Mutating a minibinder against a tail fiber assembly protein

Our target was a tail fiber assembly protein from Enterobacterales, possibly a single domain of it: YGYGECVMFYSTEIGFTVGRMSDSQVEITDDYWSELVIGQAGGKGIIANESGFPELSDPAPLTHDQQVAIANQKKAELLAAATFAISPLQYAVTAGIATDEEAARLTSWEDYRVAVMRTDTSTAPDIEWPTRPV

We started from this 78-residue minibinder: QSSSRRLEREKFNELLNRLKRIRERFKRRVRERGLERLRPIVRSIEKNIEYLERAAKEGELERLINYLRFLIKKFEKI

Co-folded model of the target and the binder:
């Protein structure tokens, strides 16, 4: 299937369908629909022109909620990285085998983890992230 | 009801369920991987499922089976 004269139907209210669901839908070819779907998968939007025909457009800006969600994901990743760095250093200190350098690194990572935990992500995208230890 | 008509209904249901599984795979990619750009594709699949279910009540299953094959082929590539 997929003859050159196959059609899809589009309107802003319904979207793309293989059969007409409303008189408000315009026809497009399946090849053109495929180009639009590829563009959407790449982040482009769809807008209808004056005749109701769909065209690719630039992606919408991120909403505030989306920016907060991205920031919360980054916060979780930074906390996990700090915990990973702390775990062996904490053991070395607790077991009494840490070098002075390892003990200093533990303190730096612990301070960093607290600072990341306290970072307010509701102000996304304007977030001042703590500086990662060396 | 002829056995041919029953076989067409079974094929339609099989392919419709495949398309629904494709929908769920895209929904997981959006939810779990943050691929927000795929939300319009999920919506497109959902509208076509709505159309196909409504059209199936009118009994044109051979045509709808062909539509399902077309959609599955296109969306599996993405």
């Amino acid at each position: 299937y997929g003859y050159g004269e196959c059609v899809m139907f589009y309107s802003t209210e319904i979207g793309f369908t293989v059969g007409r669901m409303s008189d408000s839908q315009v026809e497009i070819t399946d090849d053109y629909w495929s180009e639009l779907v590829i563009g959407q998968a790449g982040g482009k939007g769809i807008i209808a022109n004056e005749s109701g025909f769909p065209e690719l457009s630039d992606p919408a800006p991120l909403t505030h909620d989306q920016q907060v969600a991205i920031a919360n994901q980054k916060k979780a990743e930074l906390l996990a990285a700090a915990t990973f760095a702390i775990s062996p250093l904490q053991y070395a200190v607790t077991a009494g085998i840490a070098t002075d350098e390892e003990a200093a690194r533990l303190t730096s990572w612990e301070d960093y983890r607290v600072a990341v935990m306290r970072t307010d992500t509701s102000t996304a995208p304007d977030i001042e992230w703590p500086t990662r230890p060396v | 009801q002829s056995s041919s008509r029953r076989l067409e209904r079974e094929k339609f249901n099989e392919l419709l369920n495949r398309l629904k599984r494709i929908r769920e795979r895209f929904k997981r990619r959006v939810r779990e991987r943050g691929l927000e750009r795929l939300r319009p594709i999920v919506r497109s699949i959902e509208k076509n499922i709505e159309y196909l279910e409504r059209a199936a009540k009118e009994g044109e299953l051979e045509r709808l089976i062909n539509y399902l094959r077309f959609l599955i082929k296109k969306f599996e590539k993405i």

The site had two main parts. The binder's second helix lay along the target's strand and loop from I14 to M21, reaching A41 through G43 at one end. Its third helix covered the target's V18 and a helical face bearing D30, W33, S34 and V37.

All structures and binding effects here were computed, and none has been tested experimentally. A script chose the mutations, always in the binder. Each candidate was built on the best design so far, which we'll call the reference, and replaced it only if predicted to bind better.

1. The sequence containing R54Y was predicted to bind about as tightly as the reference. The arginine, on the second helix, had only grazed the target's M21, and tyrosine found no lasting partner. An aromatic ring presumably had little to offer this far out.

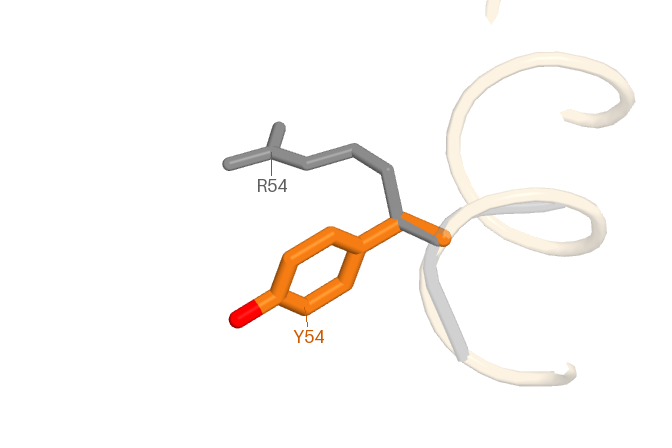
R54Y, with the old binder overlaid on the new pose, the old side chain gray and the new one orange; target residues, blue in these close-ups, are too distant to appear. In every panel, a dashed line is a polar contact in that particular model; the text follows the consensus of the predictions, so the two can differ.

2. The computed binding call for K47L/N66F was no change. On the second helix, leucine kept lysine's contact with the target's I14 and added G15 and T17. On the third, position 66 traded the target's Y1 for C6. The greasier side chains found partners, but the reference stayed.

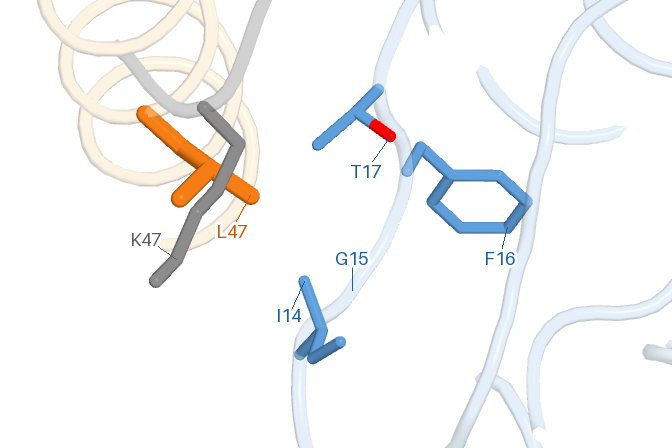
K47L beside the target's I14, G15, F16 and T17.

3. Think of L52A as a predicted downgrade to binding. This second-helix leucine had only brushed the target's V18, yet with alanine the complex could not be modeled reliably. So small a contact hardly explains the loss; perhaps leucine also supported the binder's own fold.

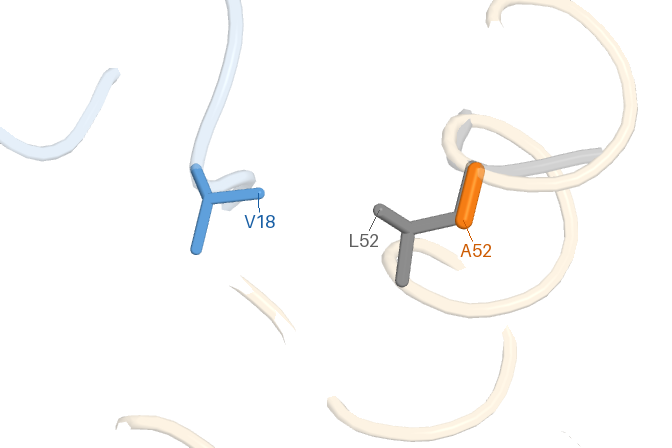
L52A near the target's V18, with the variant overlaid on the earlier pose.

4. Swapping in L52F/F75D gave a weaker predicted binder, with no dependable pose. Position 52, at the edge of the target's V18, became bulkier, while the third helix lost a ring that had rested on the target's W33. A carboxylate would suit that nonpolar surface poorly, but we could not separate the two mutations.

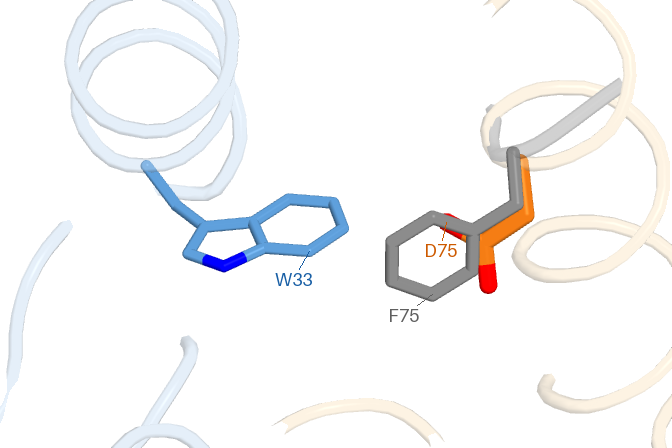
F75D near the target's W33, with the variant overlaid on the earlier pose.

5. The binder bearing R37K was predicted to stick worse than the reference. Arginine, on the second helix, had lain across the target's A41, G42 and G43 and hydrogen-bonded to the A41 backbone. Lysine kept the charge but lacked the flat guanidinium group, which may have mattered, though its placement was too uncertain to tell.

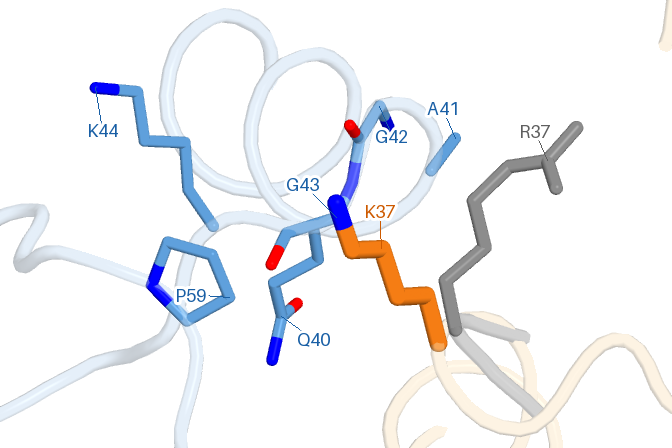
R37K near the target's Q40 through K44, with the variant overlaid on the earlier pose.

6. For the binder carrying K47L alone, predicted association was on par with the reference. Leucine again spread from the target's I14 onto G15 and T17, and the binder's I41 reached the target's Q40. Lysine's long hydrocarbon stem may already have supplied the packing that was useful here.

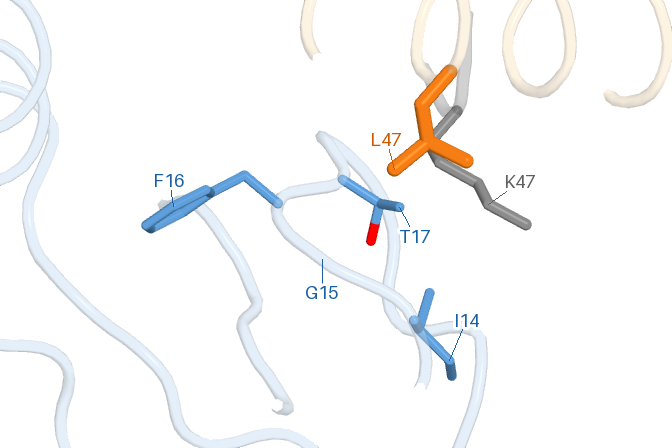
K47L on its own, against the target's I14 through T17.

7. The sequence containing Y51I was predicted to bind more loosely. Tyrosine had stretched from the second helix over the target's V18, G19 and M21, and the isoleucine variant found no convincing arrangement. A broad ring can lie close over a glycine, and a shorter, branched side chain probably could not cover the same ground.

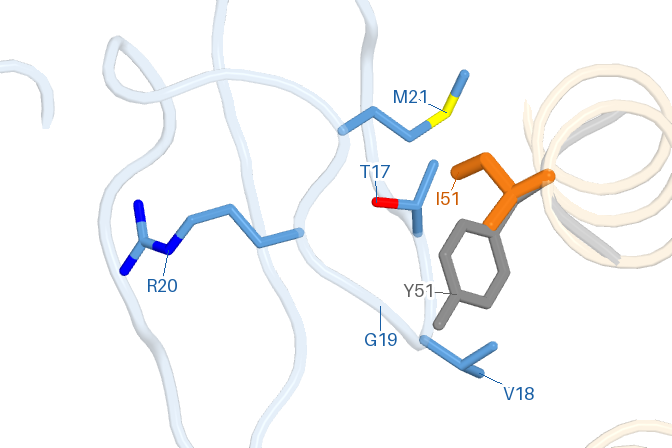
Y51I by the target's T17 through M21, with the variant overlaid on the earlier pose.

8. The computed binding call for R37Y was a large gain. Tyrosine gave up arginine's backbone hydrogen bond and G42 contact but stayed against the target's A41 and G43. Nearby, the binder's I41 gained the target's Q40, and the binder's I78 picked up the target's A41 as L38 let go. Given the lysine result, this shallow patch may have preferred an uncharged partner. This candidate became the reference.

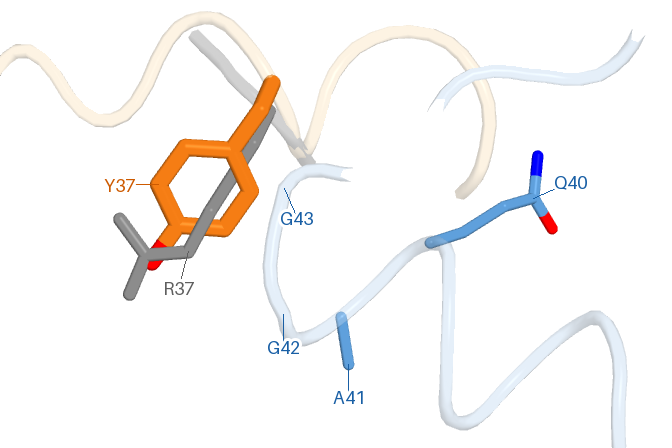
R37Y against the target's Q40, A41, G42 and G43.

9. Y67Q counted as a predicted upgrade to binding. In the reference, this third-helix tyrosine had leaned on the target's C6 and V18. Glutamine released C6, kept V18 and added a hydrogen bond to the V18 backbone. Its amide plausibly satisfied a polar group that the ring had left unpaired. We carried it forward alongside R37Y.

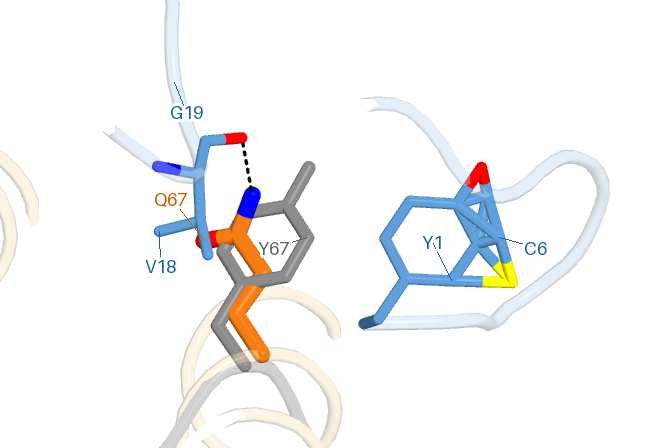
Y67Q among the target's Y1, C6, V18 and G19.

10. With I41L swapped in, the binder ended up weaker in the prediction. Isoleucine, on the second helix, had nestled against the target's Q40 and A41; leucine merely skimmed V37 and Q40, and the binder's Y37 lost the target's G43. New hydrogen bonds, from binder E36 to target Q66 and binder S44 to the target's F16 backbone, evidently did not compensate. The altered branching seemed to unsettle this particular pose.

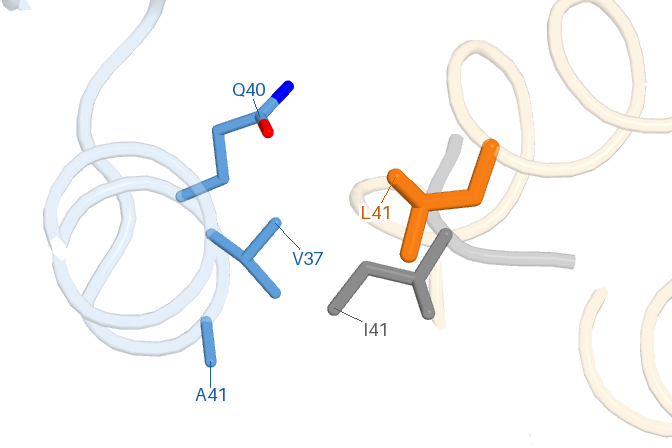
I41L near the target's V37, Q40 and A41.

11. The binder bearing F70L/K74V was predicted to stick better than the reference. On the third helix, leucine kept phenylalanine's contacts with the target's D30 and W33 and added Y3 and C6. Valine retained lysine's packing on the target's W33, S34 and V37, without the hydrogen bond to S34. Elsewhere, binder S44 bonded to the target's F16 backbone, binder L52 settled on target V18, and binder F75 replaced I78 against target V37. Compact nonpolar side chains may have seated the helix better, though neither mutation was tried alone. Both entered the reference.

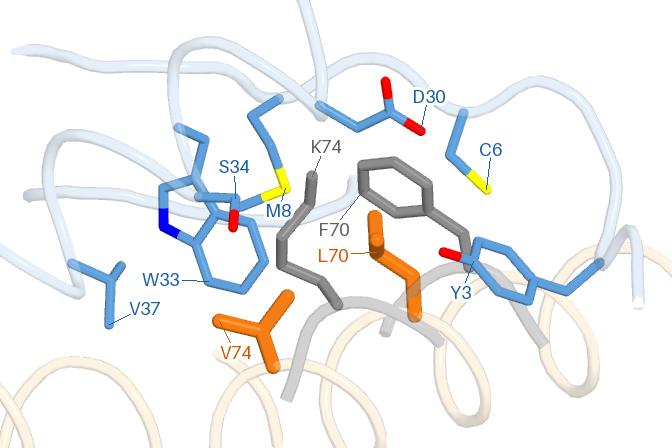
F70L/K74V facing the target's Y3, C6, M8, D30, W33, S34 and V37.

12. For the binder carrying I41L in this new background, predicted association matched the reference. This time leucine held both Q40 and A41 on the target. The binder's I78 regained the target's V37, while its S44 lost the backbone bond. The cost of leucine apparently depended on the surrounding packing. We kept isoleucine.

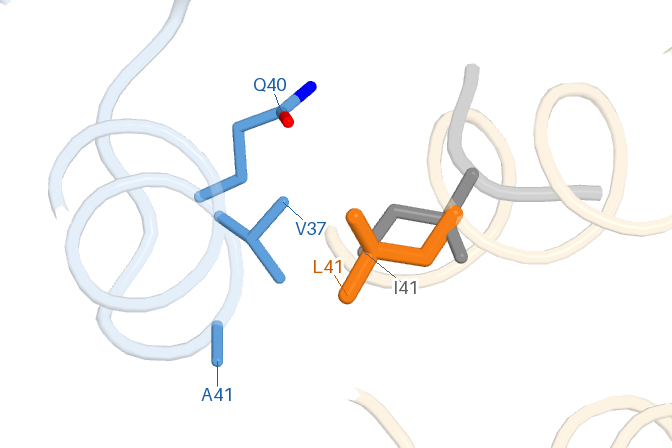
I41L in the updated background, beside the target's V37, Q40 and A41.

13. The sequence containing P40V was predicted to bind less tightly. Proline and valine alike scarcely reached the target's Q40, but their second-helix neighbors shifted: the binder's I41 lost the target's Q40 and A41, and its Y37 traded the target's G43 for Q40. Proline's constrained backbone may have kept those neighbors in position.

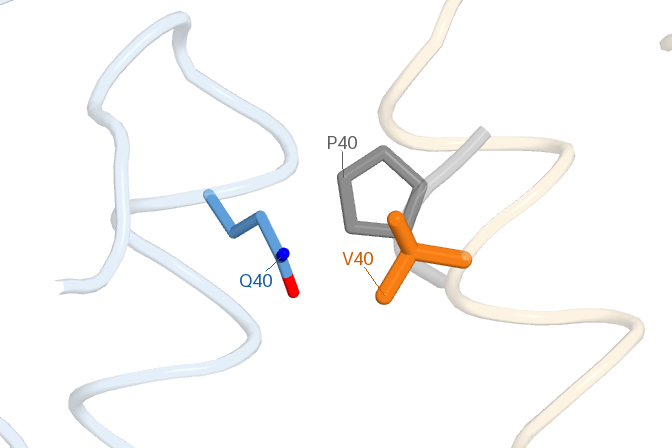
P40V next to the target's Q40.

14. The computed binding call for N66R was essentially no change. Asparagine had just grazed the target's Y3, and arginine made no persistent contact. As with the earlier phenylalanine, this position seemed too peripheral to matter much.

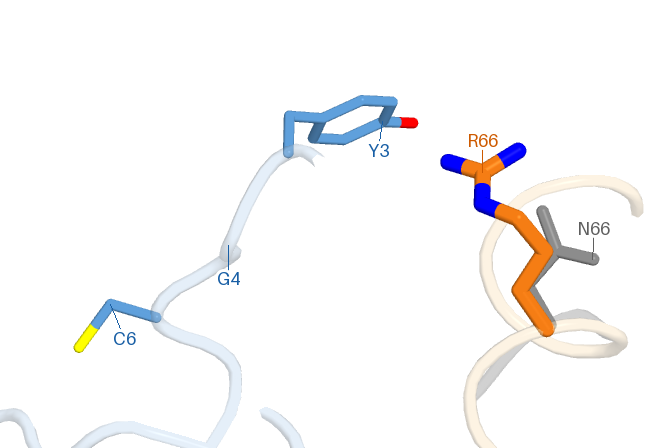
N66R near the target's Y3, G4 and C6.

15. Think of S44D as neutral for predicted binding. Aspartate preserved serine's hydrogen bond from the second helix to the target's F16 backbone and added some packing on that residue. Either small polar side chain apparently served, so serine stayed.

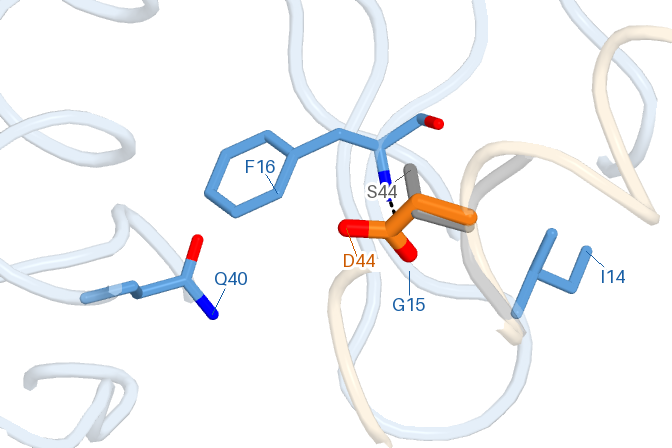
S44D beside the target's I14, G15, F16 and Q40.

16. Swapping in E8L left predicted binding much like that of the reference. The position lay on the first helix, and neither glutamate nor leucine engaged the target consistently. The added hydrophobic surface presumably had nothing there to cover.

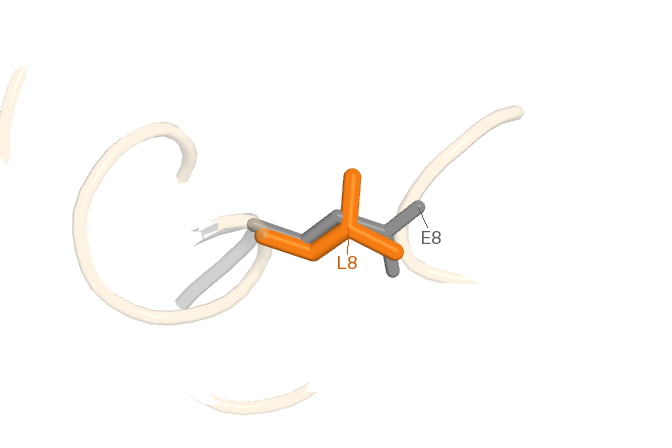
E8L, with no target residue close enough to be drawn.

17. The binder bearing Y37Q was predicted to stick about as well as the reference. Glutamine kept the target's G43 but lost A41, which the binder's L38 picked up, while the binder's I41 and I78 gained the target's V37. So a ring was not essential in this background, consistent with the idea that shedding the charge had helped. Tyrosine remained.

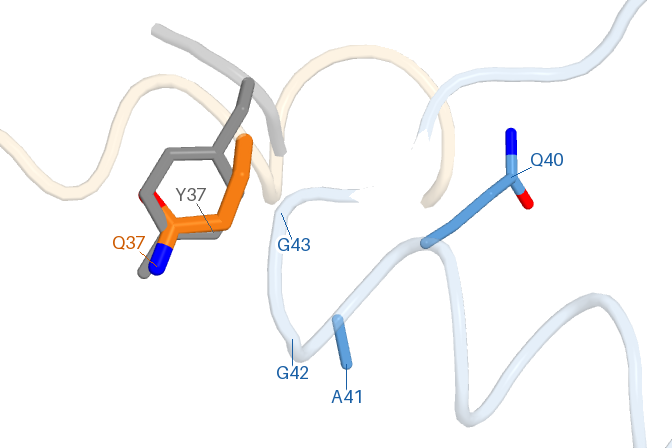
Y37Q against the target's Q40 through G43.

18. For the binder carrying S44D/N66R, predicted association was level with the reference. Aspartate again bonded to and rested on the target's F16, arginine only brushed the target's C6, and the binder's I41 lost the target's A41. Two individually neutral mutations stayed neutral together, and neither was kept.

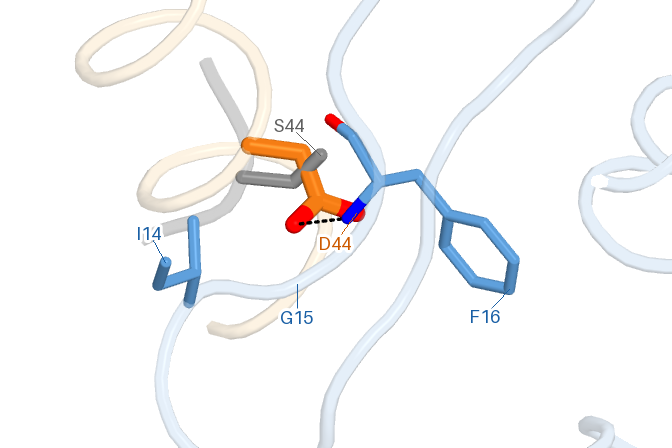
S44D from the double mutant, beside the target's I14, G15 and F16.

The best design overall carried R37Y/Y67Q/F70L/K74V, with a confidently modeled interface and predicted binding far better than the start: QSSSRRLEREKFNELLNRLKRIRERFKRRVRERGLEYLRPIVRSIEKNIEYLERAAKEGELERLINQLRLLIKVFEKI

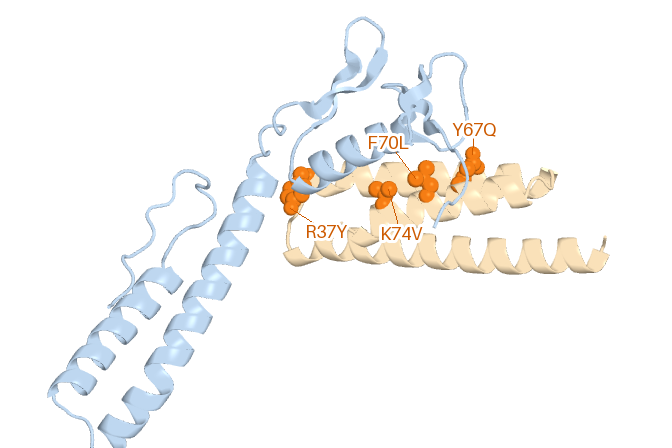
The final complex, with the target pale blue, the binder pale orange and side chains that differ from the start shown as orange spheres.

So what does this target want? Along its F16 to M21 stretch, the predictions favored polar side chains that pair with backbone: binder S44 or D44 at F16, N48 at F16 and V18, and Q67 at V18. They also favored the broad ring of binder Y51 over the target's G19, with L52 beside it. Around the target's W33 and V37, they favored nonpolar cover from binder L70, L71, V74 and F75. At the target's Q40 to G43, they favored uncharged tyrosine or glutamine at binder position 37, with I41 alongside and P40 left in place.

The predictions argued against lysine at binder position 37, shrinking Y51 or L52, replacing P40 with valine, and the L52F/F75D pair. The mutations tried at binder positions 8, 47, 54 and 66 brought no predicted benefit, even when they added contacts.